# Side-chain preferences of an antibody Fv modelled against a DUF493 protein

The target is a DUF493 domain-containing protein from Bacteroidia.

Target sequence: MEQEKYNKLRYQLMESFSWPSLYMFKFIIPNSDEKVNAIKALFPSETQFSYKTSKDLKFIGITVKKTMESADAVIDIYIKAQSIEGVMML

Starting Fv, with VH and VL each numbered sequentially: VH: EVQLVESGGGLVQPGGSLRLSCAASGFTIFQQYMHWVRQAPGKGLEWVAYILQFYFSTSYADSVKGRFTISADTSKNTAYLQMNSLRAEDTAVYYCARLDSSLILLLFDDIDYWGQGTLVTVSS VL: DIQMTQSPSSLSASVGDRVTITCRASQSISDDLAWYQQKPGKAPKLLIYSADDLESGVPSRFSGSRSGTDFTLTISSLQPEDFATYYCQQTYDTDSPTFGQGTKVEIK

In silico complex, binder last:
């Protein structure tokens, strides 16, 4: 079931973009330094991140714009990110 | 620049069908809540439906469930509203809009965007 | 569905007046309420989200507040460009984000 969802997503990424393409990752995570660092670890150390925290301080939104080589490269990031407890990916 | 352009409105008889299109530019609809909101002449705003393609998620107002279908073609960056079994009370200007939840607006500096609307008239 | 009741349905005011519009939710919706401005022949424009957060580019004379299920839009000093119809929308139920009936603000 989860594998089929990623298969559908990969197909839609291949249809929506001409690769390589600038891709915007959006993550919503619980407000935790551990989880912020887990997201950051998915990307090269020089990567620029944008952060905003919800007014109740419970959640952090993380934005990463990165040129991605393929739909599979994007999917690889999402697969790794899903192991982070409480993550929402957009 | 971000732009939403609705099309497909027109005059249709009760019981008829129309398909509205919402062509988006300046952003990819794939990751966005895309909505249809309608406004009957001289009346207020009424939410109709949304699609969030990333999660394959849709929802409909009770007044249109079973008659309207929202969809998206991500390769054309276009959302659609298929309207079947149309009734006189469906007469309205139909807006396509990118409307985010309060959490998304708080967390990502996203801005709501609205098209200029397309008129649907359901009349004998 | 969550019903949103706006009051008043219309009002007349002069430039410089303080204007207050109220929206009441039929149940608790936390802070998940937005305010929109609509001018004739135009699409709505978001003013305030999360009850009291001002959207980028919106003048600071606009403010929002919440007391329980009662939400208020205030224009501290009405300007000529503020004559419009205002709508609230609850965003608590993301599967049915309903609007209020609207409040028309007219020049006196």
């Amino acid at each position: 079931m989860e594998q089929e969802k990623y298969n559908k997503l990969r197909y839609q990424l291949m249809e929506s973009f001409s690769w390589p393409s600038l891709y915007m990752f959006k993550f919503i995570i619980p407000n935790s330094d551990e989880k912020v660092n887990a997201i950051k670890a998915l990307f090269p150390s020089e990567t620029q991140f944008s952060y905003k925290t919800s007014k109740d301080l419970k959640f952090i939104g993380i934005t990463v714009k990165k040129t991605m080589e393929s739909a599979d490269a994007v999917i690889d990031i999402y697969i790794k990110a899903q192991s982070i407890e409480g993550v929402m990916m957009l | 620049e971000v732009q939403l352009v609705e099309s497909g409105g027109g005059l249709v008889q009760p019981g008829g069908s129309l398909r509205l299109s919402c062509a988006a530019s300046g952003f990819t609809i794939f990751q966005q809540y895309m909505h249809w909101v309608r406004q009957a002449p001289g009346k207020g705003l009424e939410w109709v439906a949304y699609i969030l393609q990333f999660y394959f998620s849709t929802s409909y107002a009770d007044s249109v469930k079973g008659r309207f279908t929202i969809s998206a073609d991500t390769s054309k960056n276009t959302a659609y509203l298929q309207m079947n079994s149309l009734r006189a009370e469906d007469t309205a200007v139909y807006y396509c809009a990118r409307l985010d939840s309060s959490l998304i607006l708080l967390l990502f500096d996203d801005i709501d965007y609205w098209g200029q609307g397309t008129l649907v008239t359901v009349s004998s | 569905d969550i019903q949103m009741t706006q009051s008043p349905s219309s009002l007349s005011a002069s430039v410089g007046d303080r204007v207050t519009i109220t929206c009441r939710a039929s149940q608790s919706i936390s802070d998940d309420l937005a305010w929109y401005q609509q001018k004739p022949g135009k699409a709505p424009k978001l003013l305030i989200y999360s009850a009291d957060d001002l959207e980028s580019g919106v003048p600071s004379r606009f403010s929002g507040s919440r007391s329980g299920t009662d939400f208020t839009l205030t224009i501290s000093s009405l300007q000529p460009e503020d004559f419009a119809t205002y709508y609230c929308q609850q965003t608590y139920d993301t599967d049915s984000p309903t609007f209020g009936q609207g409040t028309k603000v007219e020049i006196k």

All structures, and all judgements of whether binding rises, falls or holds, are computed rather than measured.

## Trial 1: VH Q32Y

VH Q32Y pushes predicted binding upward. In CDR-H1, the original glutamine only grazes K26 on a target strand, whereas tyrosine forms a hydrogen bond with it. The longer, rigid side chain probably holds its hydroxyl within reach of the lysine. The mutation enters the working design.

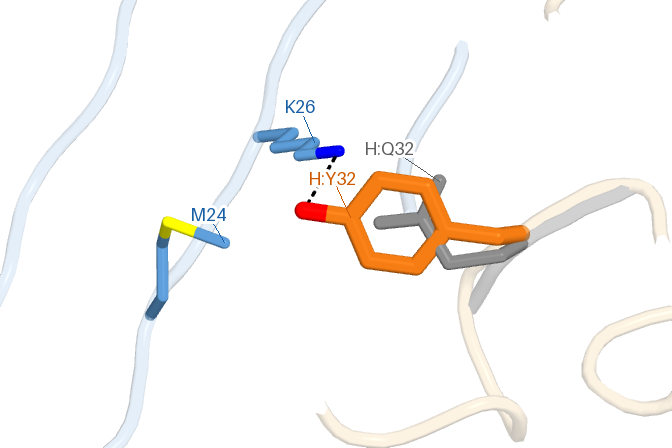
VH Q32Y near target M24 and K26, with the old side chain gray, the new one orange and target residues blue. Only one of the repeated predictions is pictured each time, with dashes for its possible hydrogen bonds; the description keeps to bonds found in a majority of the models.

## Trial 2: VH F30L

With VH F30L, the binder likely ranks above the working design. Leucine at this CDR-H1 position rests against the same helical target residues as phenylalanine: L9, Q12 and L13. Elsewhere, framework VH T74 gains a hydrogen bond to target E15, and VH I104 leaves target L90. Leucine may fit the helix more comfortably while remaining hydrophobic, and it is retained.

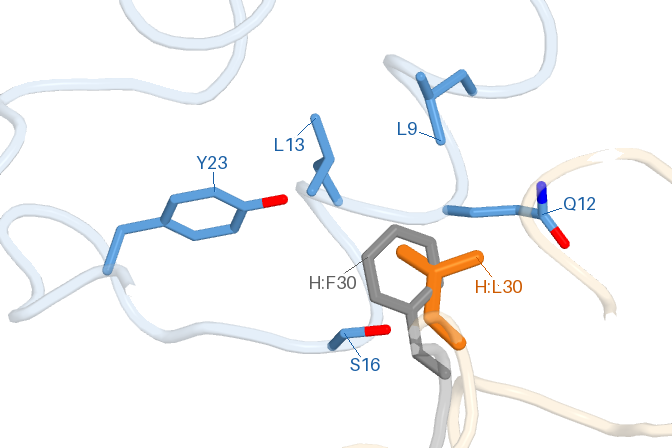
VH F30L with target L9, Q12, L13, S16 and Y23.

## Trial 3: VH L30D

VH L30D gives a far worse predicted binder. No reliable complex emerges, so the aspartate's contacts are unknown. A short, charged side chain would presumably shed water at considerable cost beside target L9 and L13, without replacing leucine's hydrophobic contact.

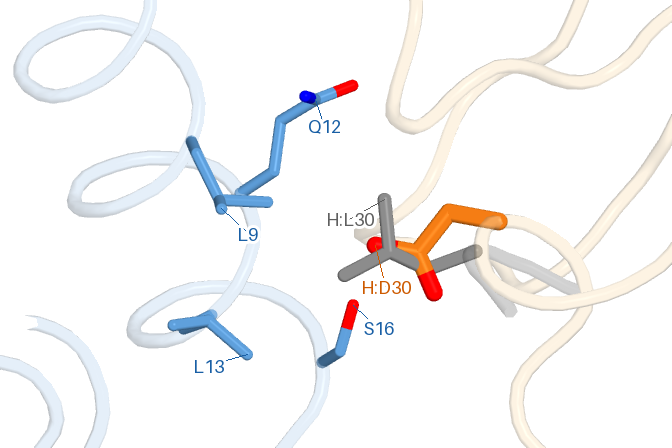
VH L30D overlaid on the earlier pose, with target L9, Q12, L13 and S16.

## Trial 4: VL D53W

VL D53W drives predicted binding sharply downward. This CDR-L2 aspartate forms a salt bridge with target loop residue K55, while tryptophan merely lies against the lysine. VH L106 also loses its backbone hydrogen bond to target K52. New interactions, VL D31 with target K55 and VH Q31 with the target L90 backbone, evidently do not compensate. Charge seems more useful here than bulk.

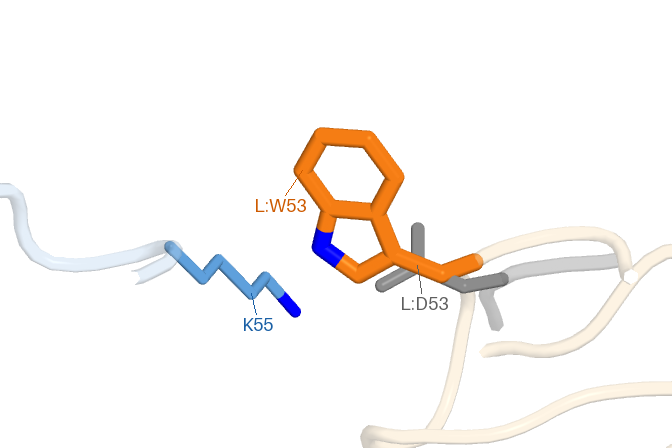
VL D53W beside target K55.

## Trial 5: VH Y55D

With VH Y55D, the binder likely ranks alongside the working design, which stays unchanged. The CDR-H2 tyrosine touches target M1 and L90 and hydrogen-bonds to the target M89 backbone; aspartate only brushes target K5. Neighbouring contacts rearrange, with VH Q31 and VH I104 gaining interactions at target L90 as VH L52 leaves it. The tyrosine appears dispensable despite its contacts.

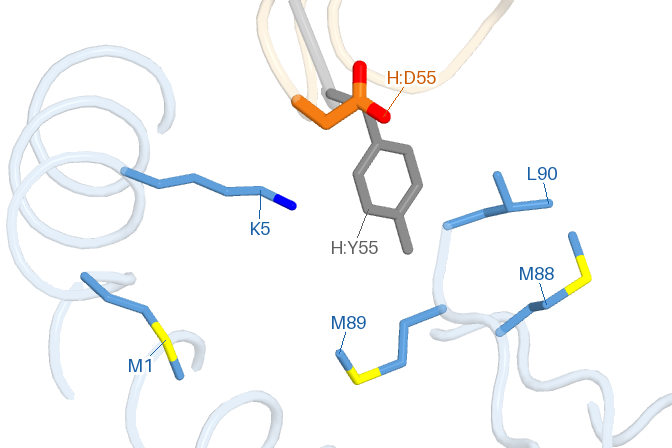
VH Y55D with target M1, K5, M88, M89 and L90.

## Trial 6: VH L30R

VH L30R yields a much weaker binder in the prediction, with no dependable docking arrangement. Arginine is long enough to reach the surface that leucine covers, but would bring a charge to target L9 and L13. Together with the aspartate result, this suggests that the patch accepts neither sign of charge.

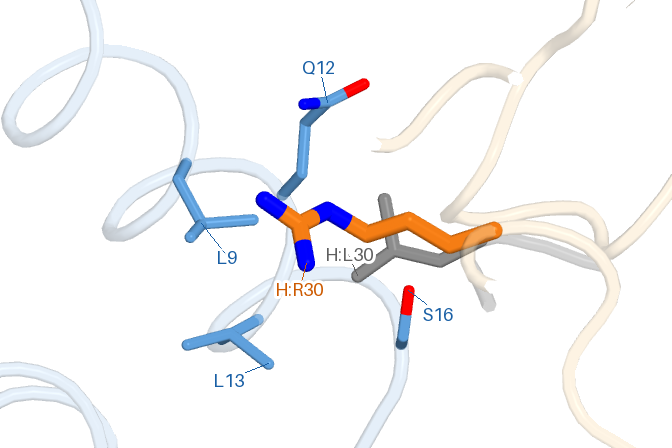
VH L30R superposed on the earlier pose, with target L9, Q12, L13 and S16.

## Trial 7: VH F108L

VH F108L leaves predicted binding essentially where it was. The CDR-H3 phenylalanine lies across target strand residues K26, I28 and G61, whereas leucine makes only glancing contact with target T63. The ring apparently contributes less than its placement suggests. Phenylalanine stays in the working design.

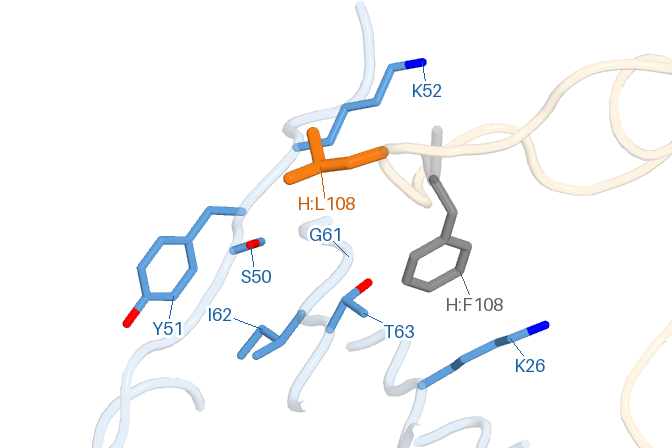
VH F108L near target K26, G61 and T63.

## Trial 8: VH L52E

With VH L52E, the binder likely ranks far below the working design. The CDR-H2 leucine meets target L90, but glutamate finds no consistent partner. VH Y55 also leaves that leucine, and VH Q53 and VH F56 lose contact with target Q12, the phenylalanine gaining target K5. A charge beside the target's hydrophobic C-terminal residue may unsettle the whole loop.

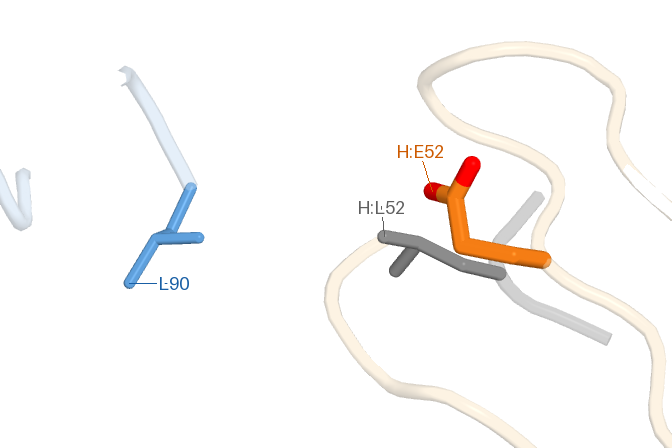
VH L52E beside target L90.

## Trial 9: VH L30V

VH L30V makes a far poorer predicted binder, and its placement on the target is uncertain. Valine is nonpolar, so hydrophobicity alone cannot be enough. Shorter than leucine or phenylalanine and branched next to the backbone, it probably fails to span target L9, Q12 and L13.

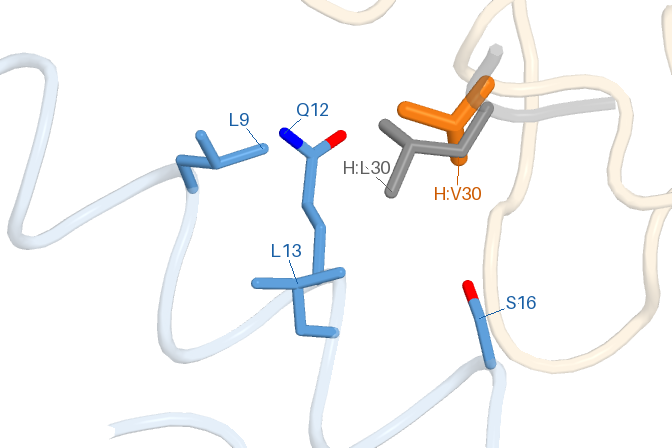
VH L30V overlaid on the earlier pose, with target L9, Q12, L13 and S16.

## Trial 10: VH Q31A

VH Q31A pushes predicted binding steeply downward, leaving no trustworthy model of the complex. This CDR-H1 glutamine lies against target Y23 and hydrogen-bonds to both that residue and the target M24 backbone. Alanine has neither the reach nor the amide, which suggests that these interactions anchor the loop to the strand.

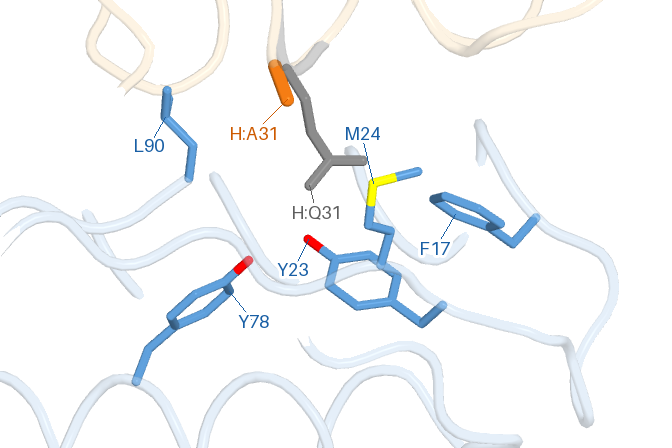
VH Q31A placed on the earlier pose, with target Y23, M24 and L90.

## Trial 11: VH L107R

With VH L107R, the binder likely ranks level with the working design, so leucine is kept. This CDR-H3 leucine covers target I28, T53, S54 and F59 to G61. Arginine gives up that packing and makes a backbone hydrogen bond to target K52, while VH L106 loses its own such bond and settles against target I28 and K52. VH D110 loses its salt bridge to target K26. The loop seems able to absorb the mutation by redistributing contacts.

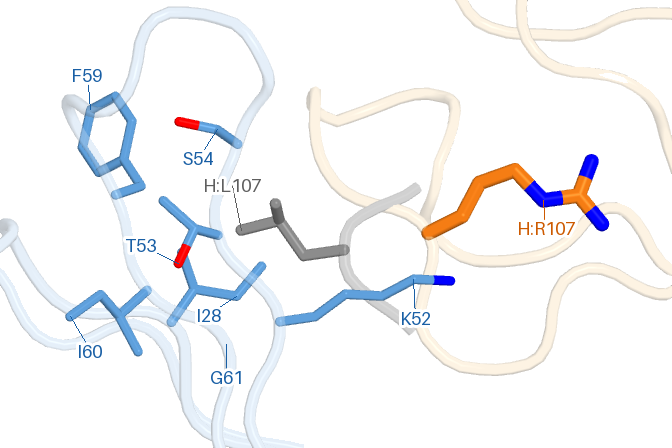
VH L107R with target I28, K52, T53, S54, F59, I60 and G61.

## Trial 12: VH F108V

VH F108V brings no appreciable change in predicted binding and is not adopted. Valine touches target S50 and T63 in place of K26, I28 and G61, and VH L107 shifts from target T53 and S54 to K26. As with leucine at this position, a smaller nonpolar residue appears sufficient.

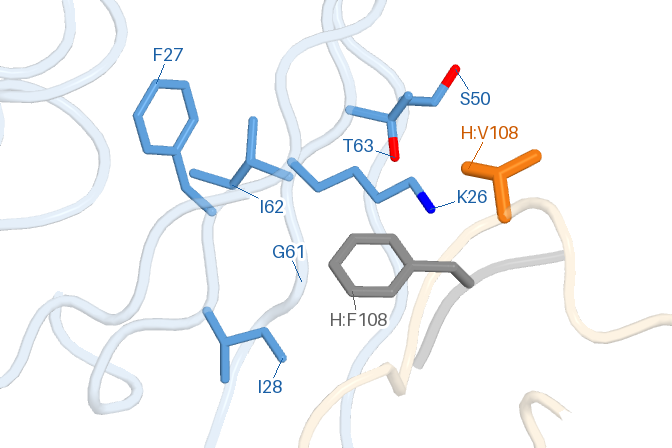
VH F108V with target K26, I28, S50, G61 and T63.

## Trial 13: VH F54E

VH F54E sends predicted binding far downward, and no convincing bound arrangement remains. The CDR-H2 phenylalanine sits among target L9, Y78, M89 and L90, where helices meet the C-terminal strand. Glutamate would remove the ring and put a charge into this largely hydrophobic pocket, a plausible cause of the loss.

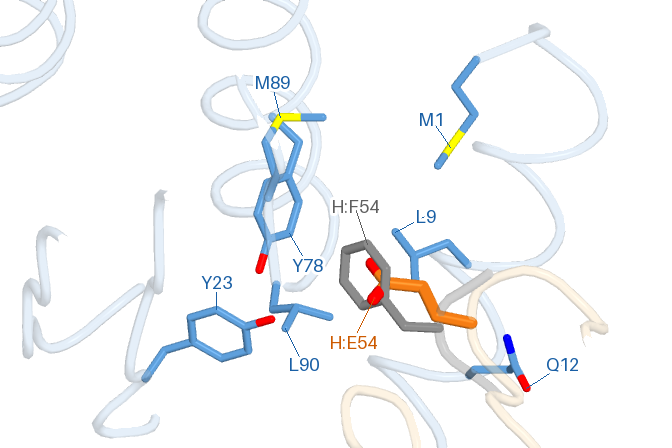
VH F54E overlaid on the earlier pose, with target L9, Y78, M89 and L90.

## Trial 14: VH Q31V

With VH Q31V, the binder likely ranks far beneath the working design, and the complex cannot be modelled with confidence. Valine offers more nonpolar surface than alanine, but it likewise cannot reproduce glutamine's hydrogen bonds to target Y23 and the M24 backbone. Added bulk seems no substitute for them.

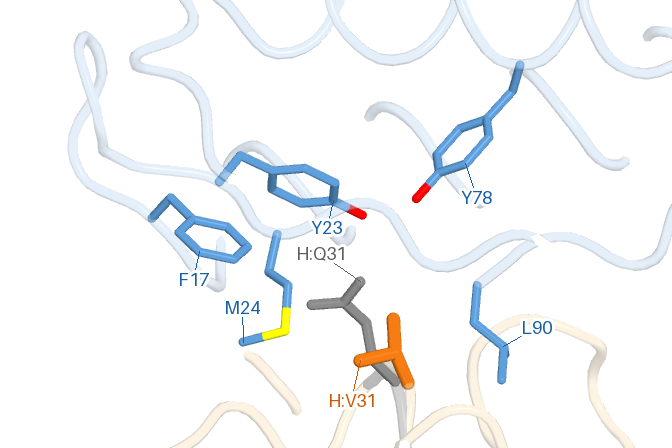
VH Q31V superposed on the earlier pose, with target Y23, M24 and L90.

## Trial 15: VH Q31E

VH Q31E produces a far worse predicted binder, again without a reliable pose. Glutamate nearly matches glutamine in shape, but it carries a charge and lacks the amide's hydrogen-bond donor. Taken with alanine and valine, it suggests that the site at target Y23 and M24 needs both reach and a neutral amide.

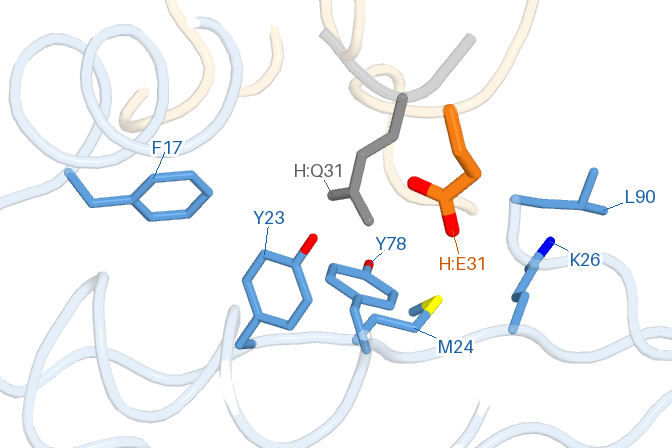
VH Q31E with target Y23, M24, K26 and L90.

## Trial 16: VH L106E

VH L106E moves predicted binding upward. Glutamate preserves this CDR-H3 position's backbone hydrogen bond to target K52, adds contact with target S54 and K55, and hydrogen-bonds to the K55 backbone. VL S50 loses its bond to that lysine, and VH L107 leaves target F59. An acid plausibly suits this polar, lysine-bearing loop, although it forms no salt bridge in the model. The mutation joins the working design.

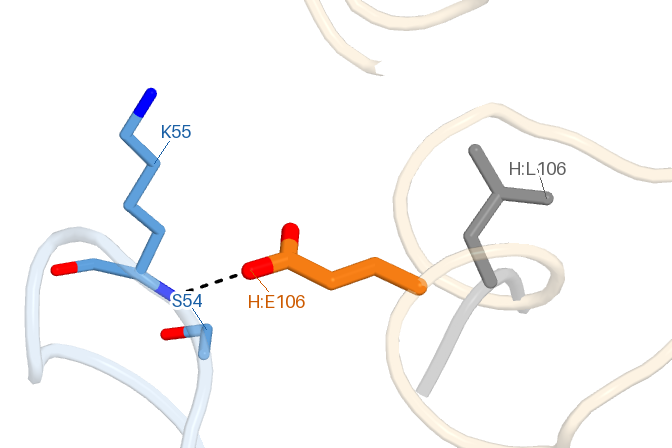
VH L106E beside target S54 and K55.

## Trial 17: VH L30P

With VH L30P, the binder likely ranks far below the working design. Proline keeps no stable contact in place of leucine's with target L9, Q12 and L13, and neighbouring VH Q31 loses its hold on target Y23 and M24. New contacts, VH F54 with target K5 and VH F108 with target L90, suggest a shifted binder. Proline's short ring and constrained backbone may both disturb CDR-H1.

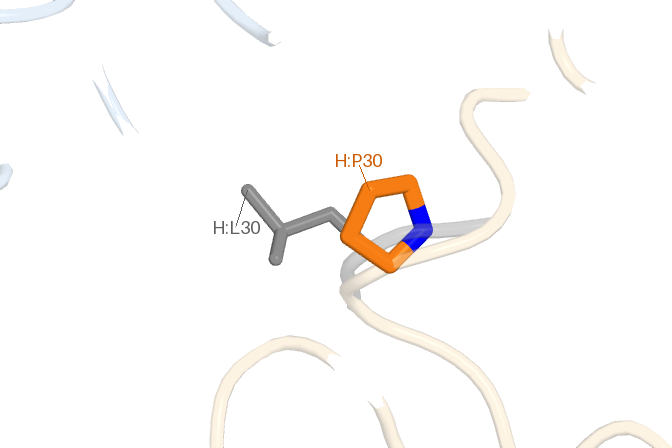
VH L30P with the earlier binder laid onto the new pose, where no target residue is close enough to be drawn.

## Trial 18: VH F54W

VH F54W gives a worse predicted binder, though the loss is not severe. Tryptophan keeps contact with target L9 and Y78, reaches L13 and hydrogen-bonds to the M89 backbone, but forfeits packing against M1, M89 and L90. VH L30 loses target L9, and VH Q31 bonds to target Y78 while losing its Y23 packing and M24 backbone bond. The larger ring probably crowds these neighbouring anchors.

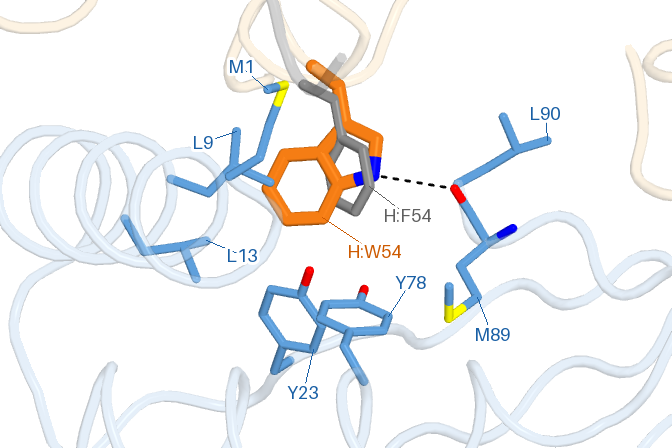
VH F54W with target L9, L13, Y78, M89 and L90.

## The final design and what the target favors

The best design carries VH F30L+Q32Y+L106E. Its predicted binding is far better than that of the starting Fv, and its interface is modelled with confidence.

Final sequence: VH: EVQLVESGGGLVQPGGSLRLSCAASGFTILQYYMHWVRQAPGKGLEWVAYILQFYFSTSYADSVKGRFTISADTSKNTAYLQMNSLRAEDTAVYYCARLDSSLILELFDDIDYWGQGTLVTVSS VL: DIQMTQSPSSLSASVGDRVTITCRASQSISDDLAWYQQKPGKAPKLLIYSADDLESGVPSRFSGSRSGTDFTLTISSLQPEDFATYYCQQTYDTDSPTFGQGTKVEIK

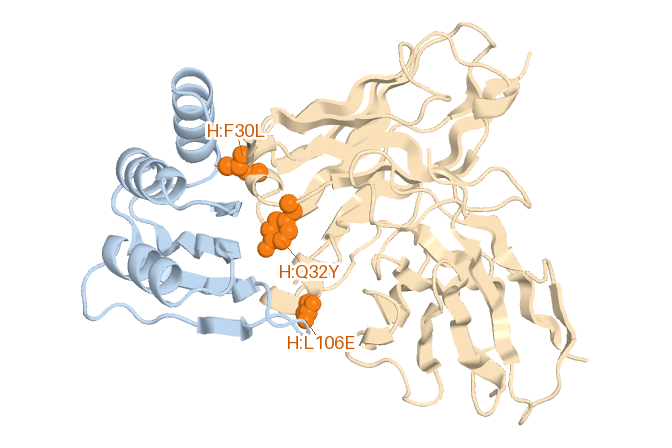
The final complex, with the target pale blue, the binder pale orange and side chains that differ from the start as orange spheres.

The predictions favor a closely fitted core: leucine at VH 30 against the target's L9–L13 helical surface, glutamine at VH 31 bonding to target Y23 and M24, and phenylalanine at VH 54 among target L9, Y78, M89 and L90, supported by leucine at VH 52. Around this core, they favor polar partners for the target's lysines: tyrosine at VH 32 for K26, and glutamate at VH 106 and aspartate at VL 53 for the K55 loop. VH 55, 107 and 108 tolerate the substitutions tried, without predicted gain.

The predictions argue against charged residues, valine or proline at VH 30, losing the amide at VH 31, glutamate at VH 52 or 54, and tryptophan at VH 54 or VL 53.